The starting design was an antibody Fv set against the thioredoxin domain of mouse nucleoredoxin, where it sat mainly on loops and touched neighbouring helices.

Target sequence: PKPFREVIAGPLLRNNGQSLESSSLEGSHVGVYFSAHWCPPCRSLTRVLVESYRKIKEAGQEFEIIFVSADRSEESFKQYFSEMPWLAVPYTDEARRSRLNRLYGIQGIPTLIVLDPQGEVITRQGRVEVLNDEDCREFPWHPKPVLE

Starting design: VH: QVQLVESGGGVVRPGRSLRLSCAASGFTFSDYEMNWVRQAPGKGLEWVAYISEDGSKTYYRDSVKGRFTISRDDSKNTLYLQMNSLRTEDTAVYYCARDGGGVIGGGKRFRDLDVWGLGTTVTVSS VL: DIVMTQSPLSLSVTPGEPASISCRSSQSLLFSDDFNFVDWYLQKPGHSPQLLIYLGSNRFSGVPDRFSGSGSGTEYTLKISRVEAEDVGVYYCMQSYQLPLTFGQGTKLEIK

Predicted starting complex, target first:
């Protein structure tokens, strides 16, 4: 396991433009959200995810989401990010966005990767878990054992 | 800034060979699929060939299969088109183009030619 | 191969007036009920092509909002709400649904 400052490796943006160091996420569950405004299923998931995020935070749970954009311009990124109450990798940091895509083996969007407080992957199926768990009762969505 | 610059065009007789080069700068070349597109004098755009990021997949329009070979050298940030057995019908301006598209799930990829080079002219005449 | 057919092939427009270019594909370019795999490109005189619209309706970076794309299935349209002198050139639709990538014939836009 690696601390978030090594995995995420850099500053993050709040949707008001203020910067946040990734080390400040130590001790939280983290959702790494790969998405883009041009993608209709992404926009649909974002609306659901905003509600799930609010429920988790209101329940007092330590959870942050980091938007990693696949948008084609900074303008599109800003427009889309304005709908999100969480954090983002700066759009101009192309190298970090690319590295995170490779690190998690992203083969399509939307994708939500859920990390534990130590930065280990809990699930790569966060999209499915969020859509199937409206009240977030199963958060942080640990995989269920496969029965033989 | 993001830039693609082609070279290697010229005038040749039918049956001869040319190798086109496309120098990329201002972006991480190894992250992108690349294409060649051509435009015959007074005509429209015609896609020629594609190569994947790691060079493992290639695809060609039927009229150039077996004669043209697309390749890349990521250590030099350069895309190539080896054109053998040239025909008069191959006369065109050749553009290299970056595919800025992406994968939308289930393995489906959309392809967008978001950065184009300046073009290099190939003339095949007797 | 997917055939892309543009109309008109030539268009002459008074500055400030709208323009519309149609593109028809030989098969549906709609994927998953969500994605229309059509691009629009502009080639200005003496220049290489530039991307204007991707996935049917999304404006590429730096493209003015007077350009819009619409359509679904086999019928697609590029509209310019108010043509300006800088809009002259040849417009191409392209399907991005499958290889080989294929373009329409081009529509030359001129100012009256």
């Amino acid at each position: 396991p690696k601390p978030f400052r090594e995995v995420i490796a850099g500053p993050l943006l709040r949707n008001n433009g203020q910067s946040l160091e990734s080390s400040s996420l130590e001790g939280s569950h983290v959702g790494v959200y790969f998405s883009a405004h041009w993608c209709p299923p992404c926009r649909s998931l974002t609306r659901v995810l905003v509600e799930s995020y609010r429920k988790i935070k209101e329940a007092g749970q330590e959870f942050e989401i980091i938007f990693v954009s696949a948008d084609r311009s900074e303008e599109s990124f800003k427009q889309y990010f304005s709908e999100m109450p969480w954090l983002a990798v700066p759009y101009t940091d192309e190298a970090r966005r690319s590295r995170l895509n490779r690190l998690y083996g992203i083969q399509g969007i939307p994708t939500l990767i859920v990390l534990d407080p130590q930065g280990e992957v809990i699930t790569r199926q966060g999209r499915v878990e969020v859509l199937n768990d409206e009240d977030c009762r199963e958060f942080p969505w640990h995989p269920k054992p496969v029965l033989e | 800034q993001v830039q693609l610059v082609e070279s290697g065009g010229g005038v040749v007789r039918p049956g001869r060979s040319l190798r086109l080069s496309c120098a990329a700068s201002g972006f991480t070349f190894s992250d992108y699929e690349m294409n060649w597109v051509r435009q015959a004098p007074g005509k429209g755009l015609e896609w020629v060939a594609y190569i994947s990021e790691d060079g493992s997949k290639t695809y060609y329009r039927d009229s150039v299969k077996g004669r043209f070979t697309i390749s890349r050298d990521d250590s030099k940030n350069t895309l190539y088109l080896q054109m053998n057995s040239l025909r008069t019908e191959d006369t065109a301006v050749y553009y290299c183009a970056r595919d800025g598209g992406g994968v939308i799930g289930g393995g489906k990829r959309f392809r967008d030619l978001d950065v184009w080079g300046l073009g290099t002219t190939v003339t095949v005449s007797s | 191969d997917i055939v892309m057919t543009q109309s008109p092939l030539s268009l002459s427009v008074t500055p400030g007036e709208p323009a519309s270019i149609s593109c028809r594909s030989s098969q549906s370019l709609l994927f998953s009920d969500d994605f229309n795999f059509v691009d629009w490109y502009l080639q200005k005189p003496g220049h290489s092509p530039q991307l204007l619209i991707y996935l049917g309706s999304n404006r590429f970076s730096g493209v003015p909002d007077r350009f819009s794309g619409s359509g679904s299935g086999t019928e697609y349209t590029l509209k310019i709400s108010r043509v300006e002198a800088e809009d002259v050139g040849v417009y191409y639709c392209m399907q991005s649904y499958q290889l080989p990538l294929t373009f329409g014939q081009g529509t030359k836009l001129e100012i009256k």

Numbering runs sequentially along each chain, not by an antibody scheme; binder residues are marked VH or VL, and unmarked residues are the target's. Target W38 lay among VH I104 and VH F110 of CDR-H3, together with VL F35, VL Y54, VL L55 and VL N58. Target R72 formed salt bridges with VH D112 and VH D114, while CDR-L1 covered P40 and P41 and VH D31 reached S98 and R102. All structures and outcomes here are predictions from modelled interfaces, not measurements. Each design was built on and compared with the baseline, the best design up to that point.

The first design was VH G100V + VH I104V + VH F110P + VL D34L. The glycine backbone had hydrogen-bonded to R72, the isoleucine and phenylalanine had touched W38, and the aspartate had rested against P40 and P41. The calculation strongly disfavored the combination. No reliable pose emerged, so contacts could not explain the result, though trimming two side chains around W38 may have contributed.

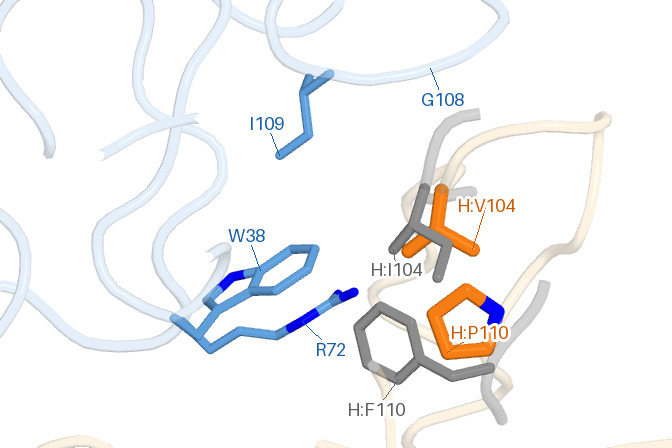
VH I104V and VH F110P near target W38, R72, G108 and I109, with old side chains gray, new ones orange and target residues blue. Here and below, any dashes link polar atoms that lie close in one sampled model; the description keeps to bonds found in a majority of the models.

VH G100Y + VH I104L + VH G105A + VH F110S changed the same three CDR-H3 positions and a glycine that grazed Q107 and G108. Predicted affinity was far lower. The antibody could not be placed with confidence; possibly tyrosine crowded R72, or serine left W38 poorly covered.

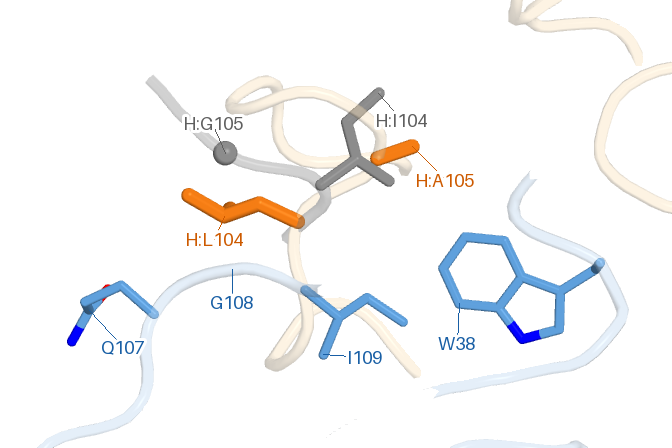
VH I104L and VH G105A beside target W38, Q107, G108 and I109.

In VH G100I + VH V103E + VH F110E + VL N58K, the glycine had contacted R72, the valine Q107, and the other two W38. These swaps were predicted to destabilize the complex greatly. The pose was uncertain, but placing charges around a largely nonpolar tryptophan was one plausible cost.

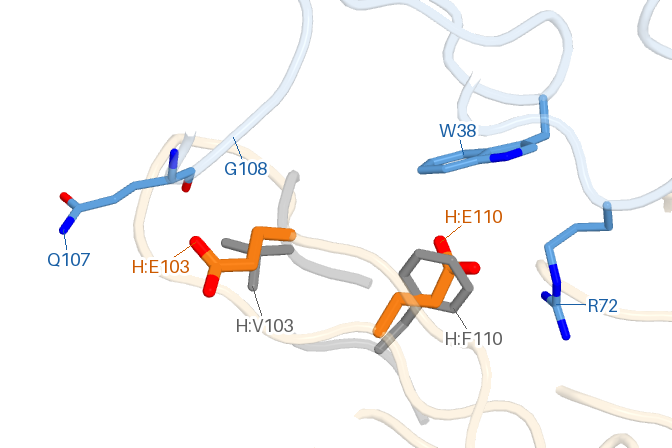
VH V103E and VH F110E laid onto the baseline pose, with target W38, R72, Q107 and G108.

VL D34S + VL N58D removed an acid beside P40 and P41 and introduced one where asparagine had met W38. The modelled interaction became much weaker, leaving the starting design as the baseline. There was no dependable structure to show which swap mattered.

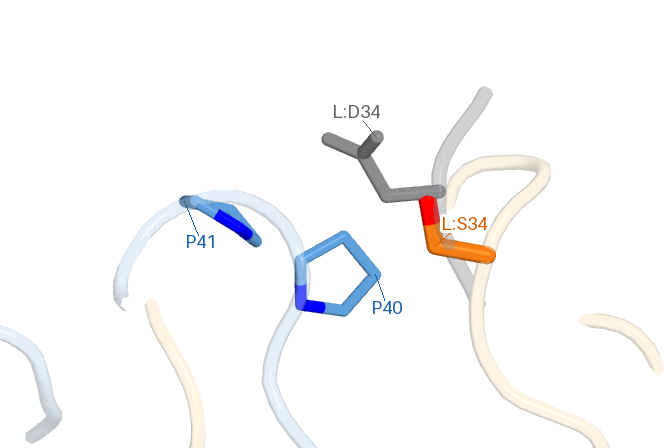
VL D34S next to target P40 and P41.

VH G105N + VL Y54F replaced the glycine that brushed Q107 and G108 and a framework tyrosine lying against W38 and R72. The pair was favored by the calculation and became the baseline. VH N105 made a main-chain hydrogen bond with the backbone of I109, VH V103 gained contact with G108, and VL F54 kept both of the tyrosine's partners. CDR-H3 may have settled closer to the target loop while the ring packed adequately without its hydroxyl, but neither swap was tested alone.

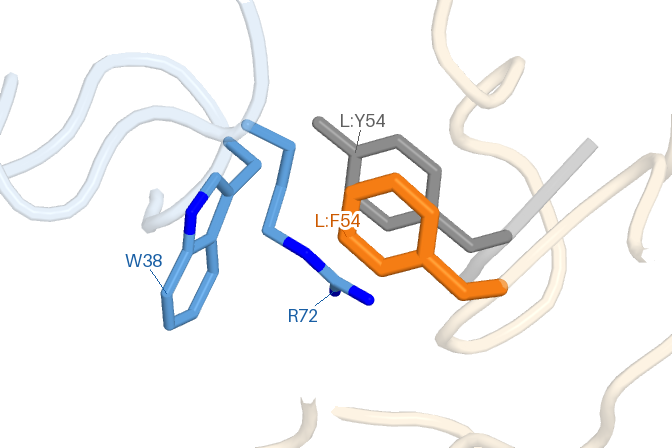
VL Y54F with target W38 and R72.

VH G100E + VL F60Q altered two neighbours of R72, one bonded through its backbone and the other packed against it. Predicted affinity was lower. The glutamate touched R72 without a salt bridge or the former hydrogen bond, the glutamine scarcely reached it, and VH D31 lost its bond to S98. An extra acid apparently could not make up for the lost backbone and aromatic contacts.

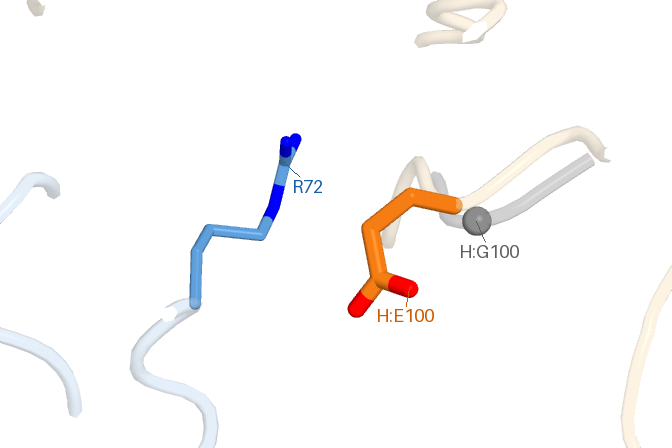
VH G100E beside target R72.

Next came VH D31S + VH I104V + VH N105H + VL N36S. The aspartate had held S98 and R102, the isoleucine W38, and VH N105 the I109 backbone; VL N36 had no consistent partner. The calculation disfavored this design. Valine and histidine preserved the W38 and I109 contacts, but VH S31 only skimmed S98 and had no salt bridge to R102, the most visible candidate for the decline.

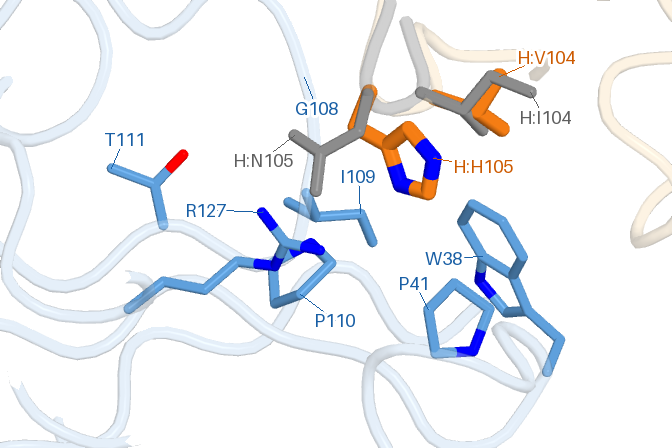
VH N105H and VH I104V among target residues including W38, G108, I109 and P110.

VH V103N put an amide in place of a valine resting on Q107 and G108. This single swap was predicted to stabilize the complex and was carried forward. The asparagine stayed against Q107, while VH N105 took up contact with G108. A small polar side chain probably suited this stretch of glutamine and backbone better than a branched hydrocarbon did.

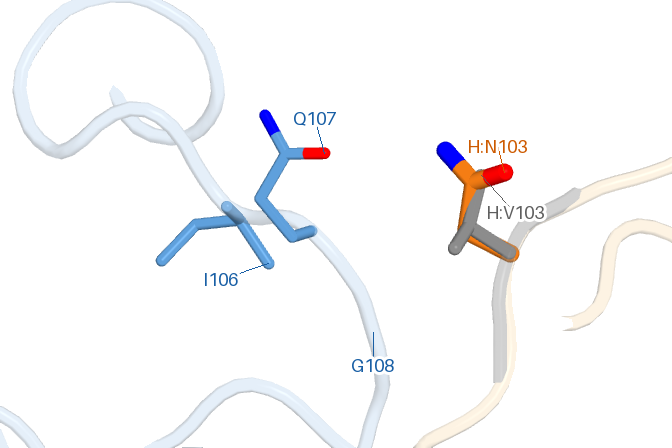
VH V103N alongside target I106, Q107 and G108.

VH D31E + VH D112E lengthened two acids, the first paired with S98 and R102, the second with R72. The modelled interaction grew far weaker. Both salt bridges and the hydrogen bond persisted, so the contacts did not account for the loss. The longer side chains may have needed strained conformations to reach the same partners.

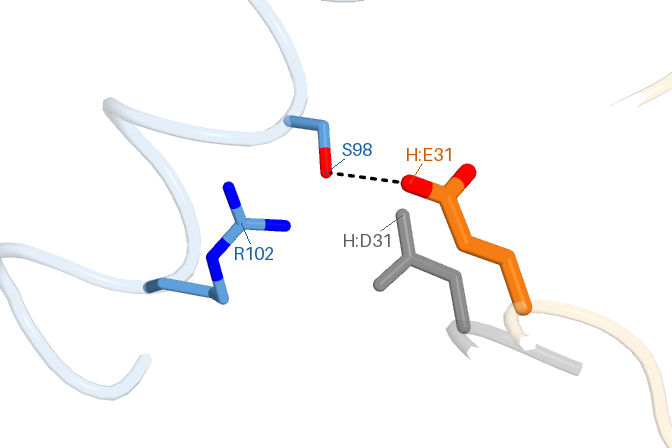
VH D31E with target S98 and R102.

VH G100L added a side chain to the glycine whose backbone bonded to R72. It was predicted to destabilize the complex. Leucine and VH F110 now lay against R72, and the backbone bond shifted to VH G101, but the VH D114 salt bridge disappeared. Bulk here likely disturbed the network around the arginine, consistent with the earlier replacements of this glycine.

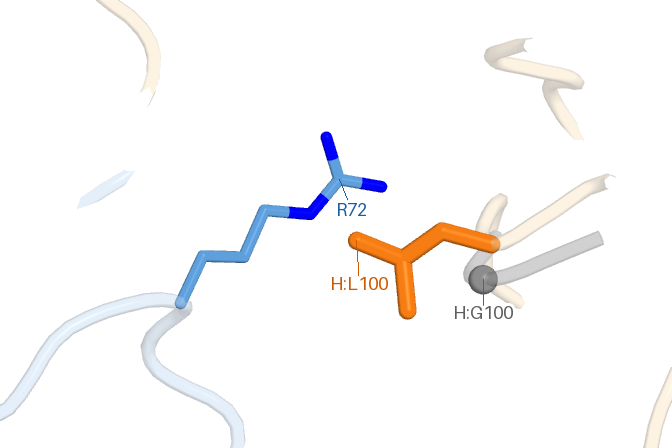
VH G100L next to target R72.

In VH R111F + VH D114E + VL S32L + VL S61R, the aspartate had formed a salt bridge with R72 and VL S61 had touched S73; the other two lacked lasting target contacts. Predicted affinity was higher, and all four swaps entered the baseline. VH E114 and VL R61 kept the same partners, and VH F111 and VL L32 gained none. The contacts thus left the gain unexplained, although an indirect effect on loop shape was possible.

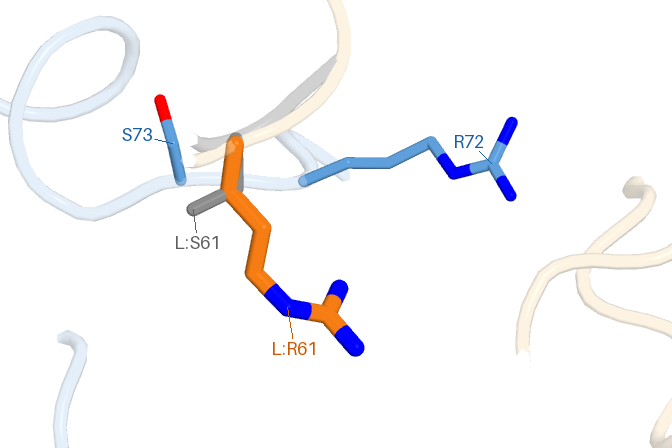
VL S61R near target R72 and S73.

VH F110A + VL F54Y + VL N58M + VL F60W reworked the packing at two sites: the first three residues had touched W38, and both VL phenylalanines R72. The design was heavily disfavored by the calculation. It gave no trustworthy pose, as with the earlier designs that removed the VH F110 ring, although any of the four swaps could have contributed.

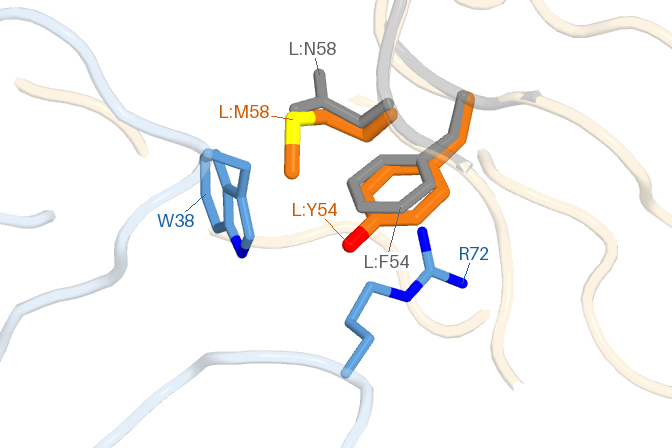
VL F54Y and VL N58M superimposed on the baseline pose, with target W38 and R72.

VL F54Y + VL R61S restored two starting residues, replacing the phenylalanine against W38 and R72 and the arginine against S73. Predicted affinity fell sharply. No well-defined pose remained, which suggested that at least one of the replaced residues mattered in this baseline, even though the starting design had accommodated both tyrosine and serine.

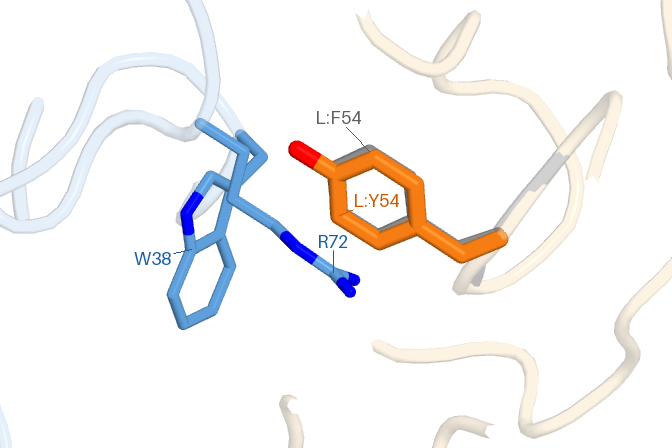
VL F54Y laid onto the baseline pose beside target W38 and R72.

VH D31G + VH N103G + VL F35S + VL F54D spanned the interface. In the baseline, VH D31 held S98 and R102, VH N103 touched Q107 and now also shared a backbone hydrogen bond with I109, VL F35 covered W38 through P41, and VL F54 met W38 and R72. The modelled interaction was much weaker. No convincing placement was found, perhaps because two aromatic rings and a salt-bridging acid went at once.

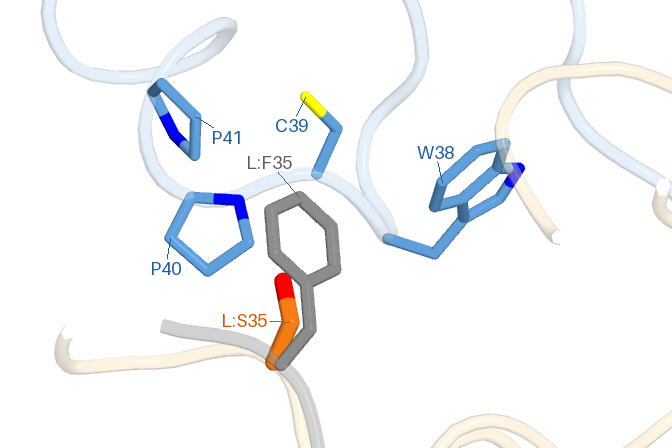
VL F35S superimposed on the baseline pose, with target W38, C39, P40 and P41.

VH S56G + VH N105H + VH F110Y + VL F54Y changed a serine with no regular target contact, two rings against W38 (VL F54 also meeting R72), and an asparagine that lay on G108 and I109 and bonded to the backbones of I109 and P110. The set was predicted to destabilize the complex severely. With the pose unresolved, the cause stayed unclear; added hydroxyls near W38 and loss of the amide were both candidates.

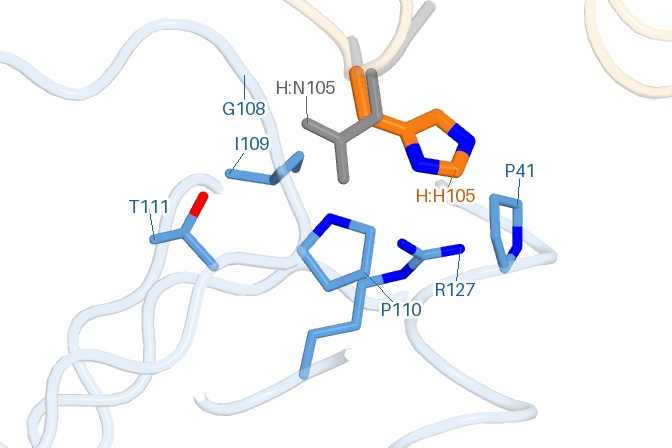
VH N105H among target residues including G108, I109, P110 and T111.

The best design overall carried VH V103N + VH G105N + VH R111F + VH D114E + VL S32L + VL Y54F + VL S61R. Its predicted affinity was far higher than that of the starting design, and its interface was modelled with confidence.

Final design: VH: QVQLVESGGGVVRPGRSLRLSCAASGFTFSDYEMNWVRQAPGKGLEWVAYISEDGSKTYYRDSVKGRFTISRDDSKNTLYLQMNSLRTEDTAVYYCARDGGGNINGGKRFFDLEVWGLGTTVTVSS VL: DIVMTQSPLSLSVTPGEPASISCRSSQSLLFLDDFNFVDWYLQKPGHSPQLLIFLGSNRFRGVPDRFSGSGSGTEYTLKISRVEAEDVGVYYCMQSYQLPLTFGQGTKLEIK

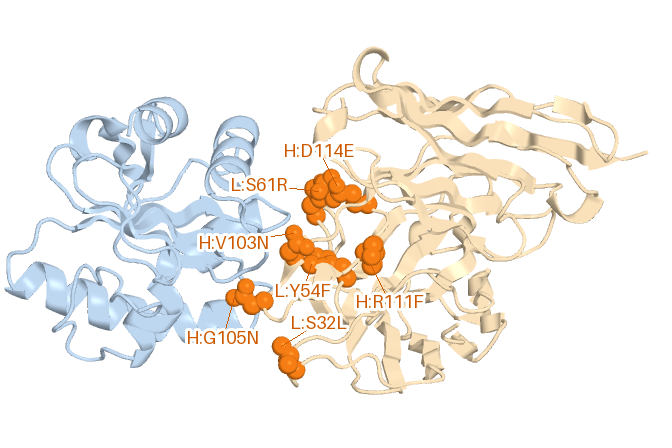
The whole final complex, with the target pale blue, the binder pale orange and side chains that differ from the start as orange spheres.

Taken together, the predictions favored a binder that surrounded target W38 with mostly nonpolar side chains: phenylalanines at VH 110, VL 35 and VL 54, supported by VH I104 and VL L55. At R72 they favored two acids, VH D112 and VH E114, with aromatic packing from VL F54 and VL F60 and a backbone hydrogen bond from VH G100. The stretch from Q107 to P110 was best matched by small polar residues, VH N103 and VH N105, pairing with its backbone, and S98 and R102 by the short acid VH D31.

The calculations argued against bulk at VH 100, replacing VH F110, returning a hydroxyl to VL 54, removing the charge of VH D31, or lengthening VH D31 and VH D112 together. Only the preferences for glycine over leucine at VH 100 and asparagine over valine at VH 103 rested on single swaps; the others were inferred from combinations and modelled contacts.